Target, a bacterial MoaD/ThiS family protein: MLTVRLTPHLKRFFPVPDEVQVDATTLPEMVQRLDDLWPGLGFYVVDERGALRENVAIWVDGTRLLDRSRFGEPVRDGAVVHVMQALSGG

Starting binder, a 65-residue minibinder: MSEEERYELLDRVARRYVRRSRYDPDSPEYGRLFQEIADLVDELVALTGTADAIDQAFEVMREFA

The predicted pose of the binder on its target:
């Protein structure tokens, strides 16, 4: 179980709560679980190849993911993940 | 004193968040401002010692969204 917190303005496009718990062991699984719940949300985080978009920042337990090659690595159970996605216009 | 630093960092986040909206998301200016925001969030976490600082930055973004 991961606890996911998304930027609040995403709520203008998807009825996501401030905090979502998802059953995932990696960040790509997390994104897939979010997209399963709210179709289309995954494109705000990953591109069509499943790679993390350039203007997306992710923190795992307060530590920013700087090495994007580690995007697919396992994340500890119960981690808190913050996602800041690129936003046009606001 | 650290509270003043925290408010200053949050203000710097807000100002860049607003400014970035003036640029095309594909532009170098947008990318630079986005990265500066992420760096400021890291500074907030380091200053406070808690990931709760990320939530505070996200709240600031909501106020100007």
């Amino acid at each position: 179980m991961l606890t996911v917190r998304l930027t609040p303005h995403l709520k203008r496009f998807f009825p996501v709560p401030d905090e979502v718990q998802v059953d995932a062991t990696t960040l790509p699984e997390m994104v897939q679980r979010l997209d399963d719940l709210w179709p289309g949300l995954g494109f705000y985080v990953v591109d069509e190849r499943g790679a993390l978009r350039e203007n997306v920042a992710i923190w795992v337990d307060g530590t920013r993911l700087l090495d994007r090659s580690r995007f697919g690595e396992p994340v500890r159970d119960g981690a808190v993940v913050h996602v800041m996605q690129a936003l046009s216009g606001g | 004193m650290s509270e003043e630093e925290r408010y200053e960092l949050l203000d710097r986040v807000a100002r860049r968040y607003v400014r970035r909206s003036r640029y095309d998301p594909d532009s170098p200016e947008y990318g630079r401002l986005f990265q500066e925001i992420a760096d400021l969030v890291d500074e907030l976490v380091a200053l406070t010692g808690t990931a709760d600082a990320i939530d505070q930055a996200f709240e600031v973004m909501r106020e100007f969204a």

The site spans a face of the target's strands, including Arg5, Ala57, Trp59, His82 and Met84. Around it lie a helix bearing Pro8, His9 and Arg12, a loop bearing Arg64, and the tail around Leu87. The binder meets it mainly through its three helices.

Every structure and outcome here comes from computation rather than measurement. Each mutant is made from, and compared with, the working design, which is replaced only by a mutant predicted to beat it. All substitutions are in the binder.

Problem: Is Y17F/R20L predicted to make the binder stick better?

Solution: No, predicted binding stays roughly where it was. Binder Phe17 rests against target His9 but lacks the hydroxyl for tyrosine's hydrogen bond. Leu20 gives up arginine's hydrogen bond to the target's Leu87 backbone. These helix 1 bonds appear dispensable in this design.

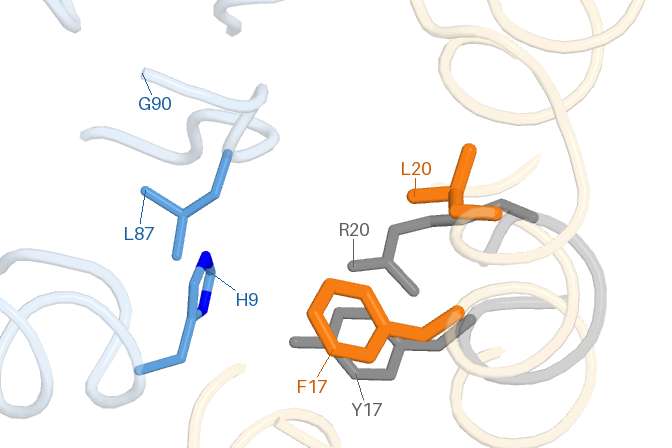
Y17F/R20L near target His9 and Leu87, with old side chains gray, new ones orange and target residues blue. Each close-up shows one of several predicted models, with close polar atoms joined by dashes; only those that persist from model to model count as bonds in the text.

Problem: What does V41P/I54H do to predicted binding?

Solution: It weakens it greatly, and the mutant finds no reliable placement on the target. Binder Val41 and Ile54 both originally lie against target Trp59. Proline may disrupt helix 2, and histidine brings polarity to a nonpolar contact; either could be responsible.

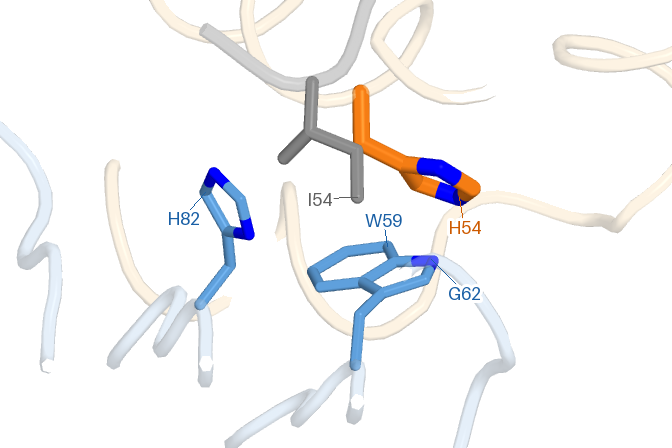
I54H, overlaid on the working design's pose, near target Trp59 and His82.

Problem: Is I54S predicted to bind more strongly or more weakly?

Solution: Far more weakly. In helix 3, binder Ile54 spans target Trp59 and His82, whereas serine keeps only His82. Small and polar, it probably leaves the tryptophan ring poorly covered, despite new contacts nearby.

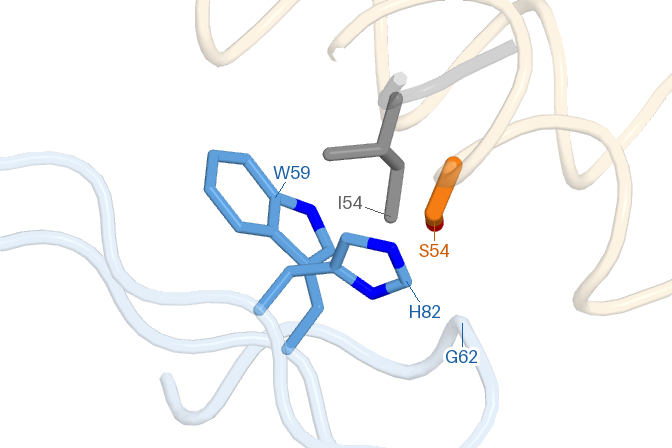
I54S near target Trp59, Gly62 and His82.

Problem: With F58V, would predicted binding suffer?

Solution: Yes. Binder Phe58, also in helix 3, nestles among target Leu6, Thr7, His82, Val83 and Met84. Valine touches only Pro8, and seems too short to fill the ring's place.

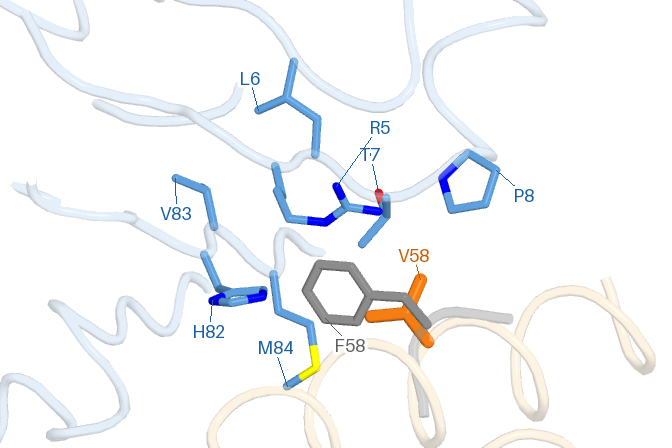
F58V near target Leu6, Thr7, Pro8, His82 and Met84.

Problem: State how R20I/F34M/D39Y alters the modelled interaction.

Solution: It is diminished. Binder Ile20 loses the hydrogen bond to target Leu87. In helix 2, Met34 keeps target Met84 and reaches Ala86, but leaves the Asn55–Ala57 stretch that phenylalanine covers. Tyr39 cannot form aspartate's salt bridge to target Arg64. The cost of each is unresolved.

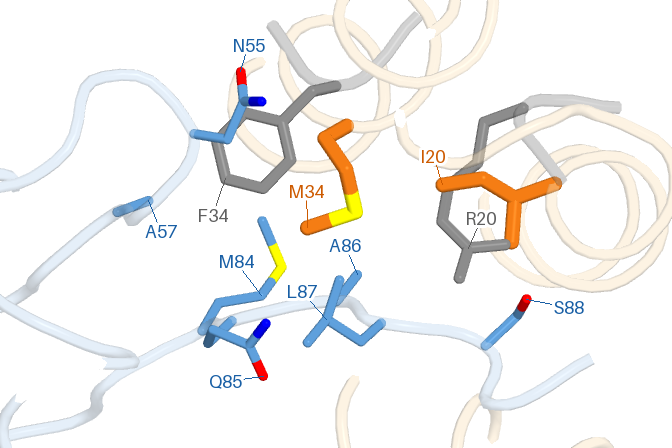
F34M and R20I near target Asn55, Ala57, Met84 and Leu87.

Problem: Is Y17T/R20M/Y30Q expected to improve binding?

Solution: No, it is predicted to stay about level. The original binder residues hydrogen-bond to target His9 or Leu87, and all those bonds go. Gln30 bonds to target Ser88 instead, while binder Met61 and Ala65 reach His9, perhaps compensating.

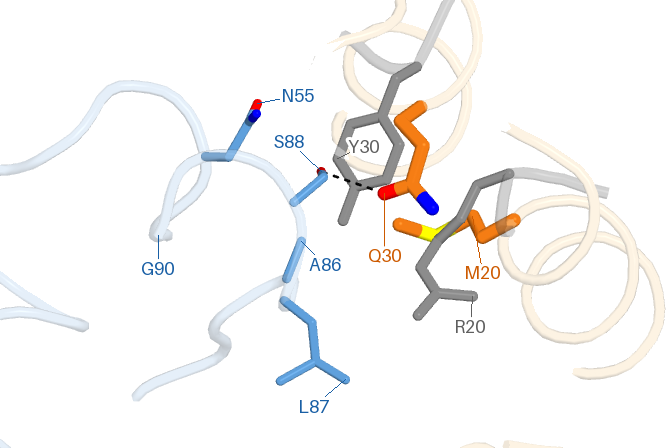
Y30Q and R20M near target Ala86, Leu87 and Ser88.

Problem: What is the computed effect of V41I on binding?

Solution: Predicted binding strengthens, and this mutant becomes the working design. Binder position 41, in helix 2, lies against target Trp59 before and after. Isoleucine's extra carbon plausibly fills the space beside the ring more snugly.

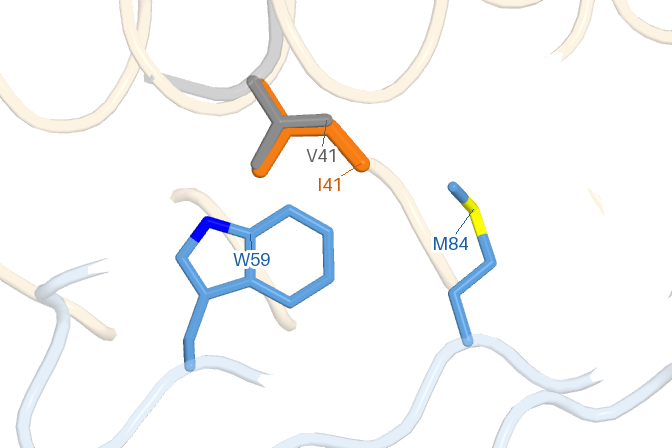
V41I near target Trp59 and Met84.

Problem: Is I54V a stronger or weaker predicted binder than the working design?

Solution: Weaker. Binder Val54 still touches target Trp59 and His82, so lost partners do not explain it. With a carbon fewer than isoleucine, it probably fits them more loosely.

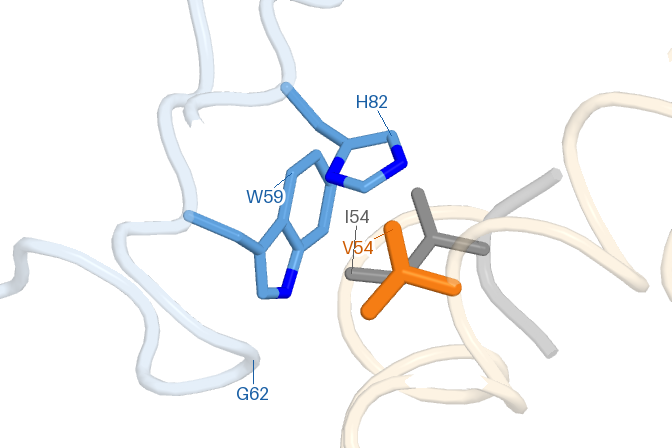
I54V near target Trp59, Gly62 and His82.

Problem: Would R20M/I54V hurt predicted binding?

Solution: Yes. Binder position 20 only grazes the target here, as arginine or methionine. Val54 again keeps target Trp59 and His82, and since I54V alone is unfavorable, it could account for the decline.

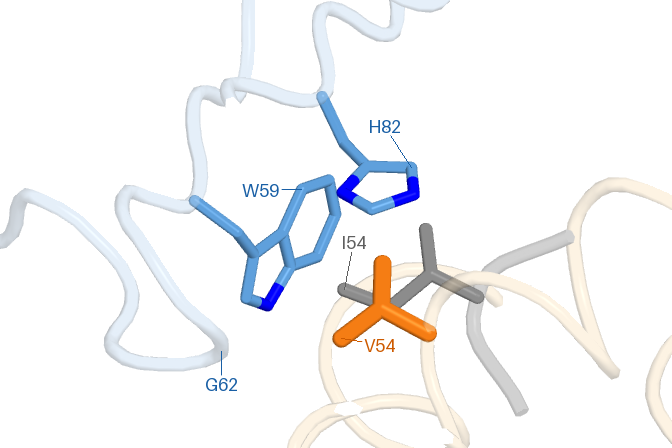
I54V in this mutant, beside target Trp59 and His82.

Problem: How does S21N/Y30Q/A65T alter the modelled interaction?

Solution: It is enhanced, giving a new working design. Binder Gln30 rests on target Ser88, replacing tyrosine's hydrogen bond to the Leu87 backbone. Terminal Thr65 leans on target Arg12, replacing a backbone hydrogen bond. Position 21 has no lasting contact either way. Binder Tyr17 also settles against target His9, and Met61 against Leu87. Better edge packing may explain the gain, but no substitution is isolated.

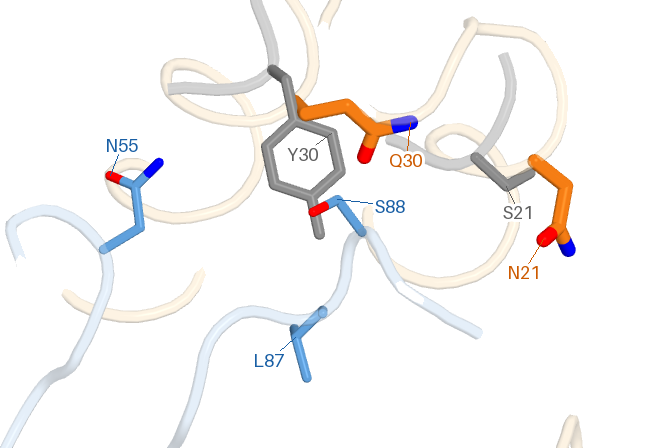
Y30Q and S21N near target Asn55, Leu87 and Ser88.

Problem: Does Q35E/I54V/F64N make the binder stick better in the model?

Solution: No, predicted binding is far worse. Binder Glu35 turns a glancing contact into a salt bridge with target Arg64, while Asn64 loses phenylalanine's faint touch on target Arg12. Binder Tyr17, Arg20 and Phe34 lose contacts with target Leu87. The new charge pair apparently cannot offset these losses and the shortened Val54.

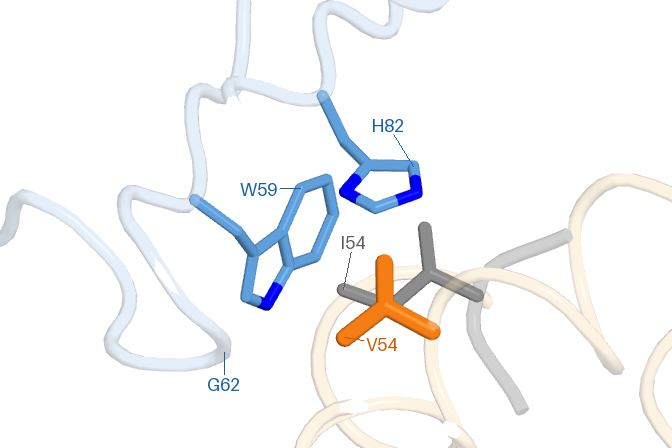
I54V near target Trp59, Gly62 and His82.

Problem: What does Y17E/F34W/I37V do to expected binding?

Solution: Predicted binding falls sharply. Binder Glu17 only brushes target His9, losing tyrosine's hydrogen bond and packing. Trp34 keeps phenylalanine's partners except target Leu87, and Val37 still meets target Met84. The bulkier ring and shorter neighbor may fit poorly, though their effects cannot be separated from Glu17's.

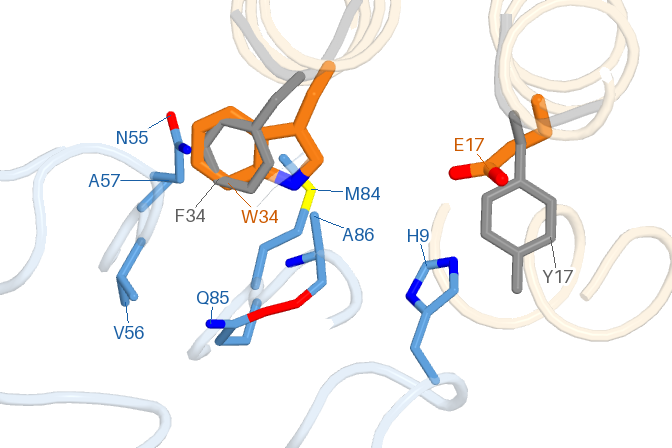
F34W and Y17E near target His9, Asn55, Ala57 and Met84.

Problem: Is Y17H/Q35A/F58I predicted to be stronger or weaker than the working design?

Solution: Much weaker. Binder His17 scarcely reaches target His9, and Ala35 gives up only marginal contacts. Ile58 touches target Thr7 and Pro8 but abandons Leu6, Trp59 and His82–Met84. Given F58V, the missing ring is a likely contributor.

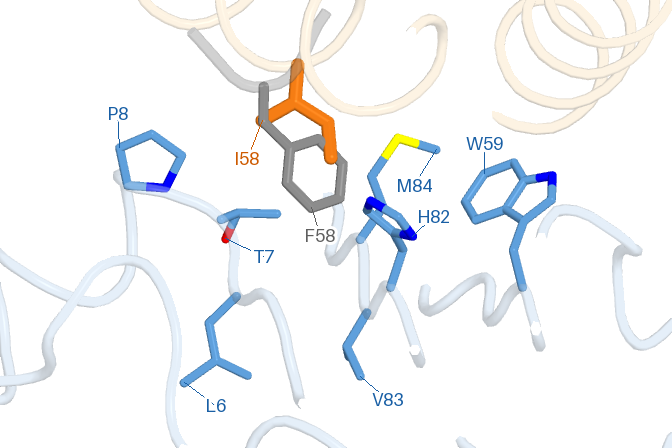
F58I near target Thr7, Pro8, Trp59, His82 and Met84.

Problem: Would predicted binding suffer with R20M/T65S?

Solution: Yes, it would. Binder Met20 removes a positive charge near target Arg12 and touches Ala86, but forfeits arginine's hydrogen bond and packing at Leu87. Ser65, lacking threonine's methyl, leaves target Arg12. Binder Tyr17 and Phe34 also slip off Leu87, suggesting a looser hold on the tail.

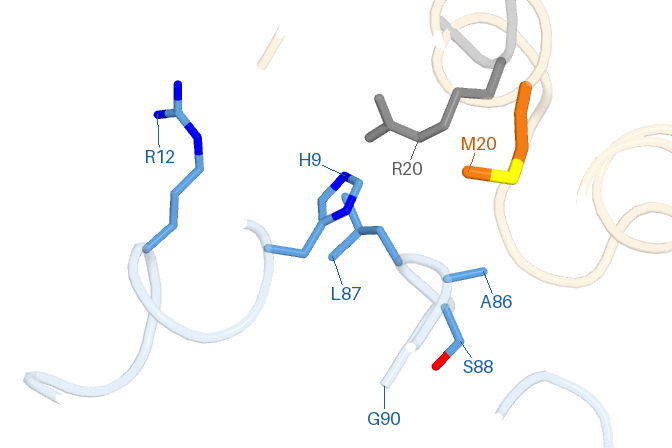
R20M near target Arg12, Ala86 and Leu87.

Problem: State how F34D/I41L/T65E changes the computed interaction.

Solution: It is greatly diminished. Of phenylalanine's broad footprint, binder Asp34 retains only target Ala86. Leu41 keeps target Trp59 but loses Met84, while Glu65 gains a salt bridge to target Arg12. Putting a small charged group on a largely nonpolar patch is the likeliest cause, though it is not tested alone.

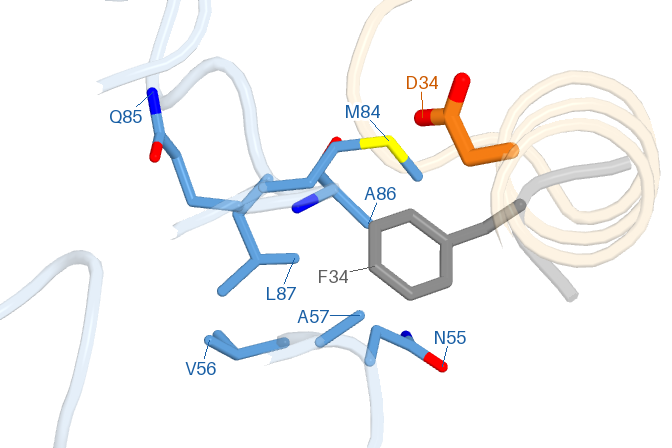
F34D near target Asn55, Ala57, Met84, Ala86 and Leu87.

Problem: Is M1S/D11G predicted to improve binding?

Solution: Yes, and it becomes the working design. Neither the binder's first residue nor position 11, in helix 1, holds a target contact before or after, so the contacts offer no explanation.

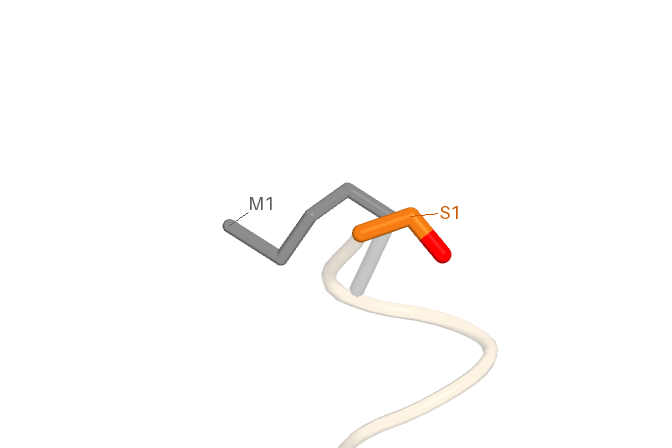
M1S, with no target residue close enough to draw.

Problem: What does R20M/Q30H/T65A do to predicted binding?

Solution: It weakens it. Binder Met20 again trades target Leu87 for Ala86, His30 leaves Ser88 to hydrogen-bond with the Ala86 backbone, and Ala65 only skims Arg12. As with R20M/T65S, binder Tyr17 and Phe34 lose Leu87, which may be a shared cause.

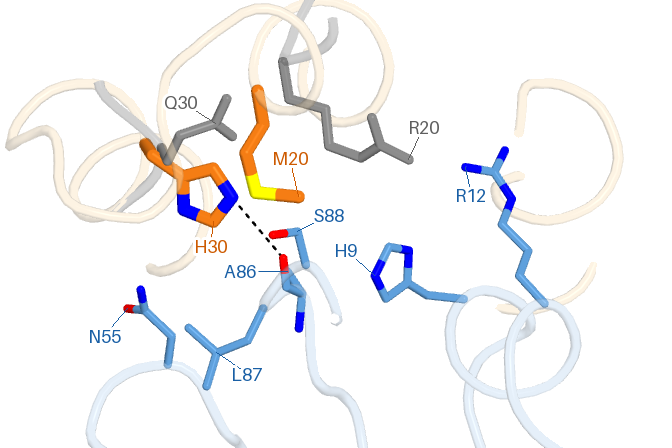
R20M and Q30H near target Arg12, Ala86, Leu87 and Ser88.

Problem: Is I37V a stronger or weaker predicted binder?

Solution: Weaker. In helix 2, binder Val37 keeps target Met84 and adds Leu87, yet packing is lost between binder Tyr17 and target His9, and between binder Ala38 and target Arg64. The shorter side chain may subtly change how the helices sit.

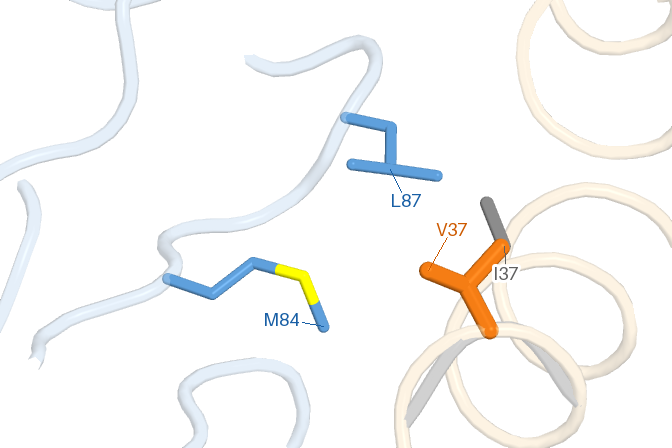
I37V near target Met84 and Leu87.

The best design overall carries M1S/D11G/S21N/Y30Q/V41I/A65T. It has a confidently modelled interface and is predicted to bind far better than the starting binder.

Final binder: SSEEERYELLGRVARRYVRRNRYDPDSPEQGRLFQEIADLIDELVALTGTADAIDQAFEVMREFT

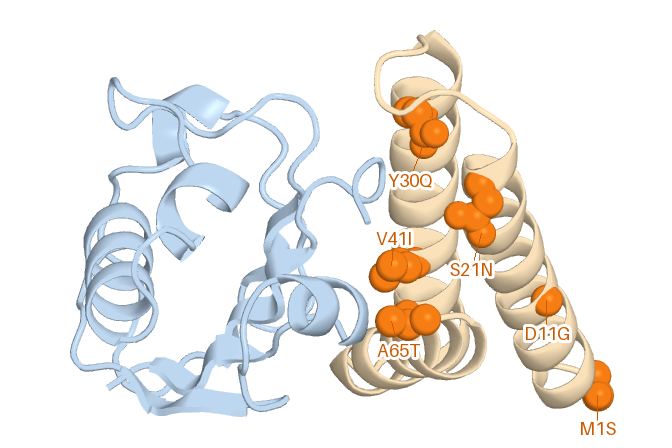
The final complex, with the target pale blue, the binder pale orange and side chains that differ from the start as orange spheres.

The predictions favor a well-filled nonpolar center over target Trp59, His82 and Met84. Isoleucine beats valine at binder positions 37, 41 and 54, and Phe58 beats the shorter aliphatic side chains tried. Phe34 covers target Asn55–Ala57 and Met84 and appears worth keeping, though it is only ever changed alongside other positions.

Around that center, the favored design pairs binder Asp39 and Asp42 with target Arg64, and Asp55 with target Arg5; none is tested alone. At the edges, binder Tyr17 and Arg20 are replaceable early on, but once Gln30 and Thr65 are present, the predictions favor keeping them against target His9 and Leu87.

The predictions argue against shrinking the central side chains, making them polar or charged, or putting proline in helix 2. In the mutants that gain a salt bridge at the rim, it does not make up for the packing lost.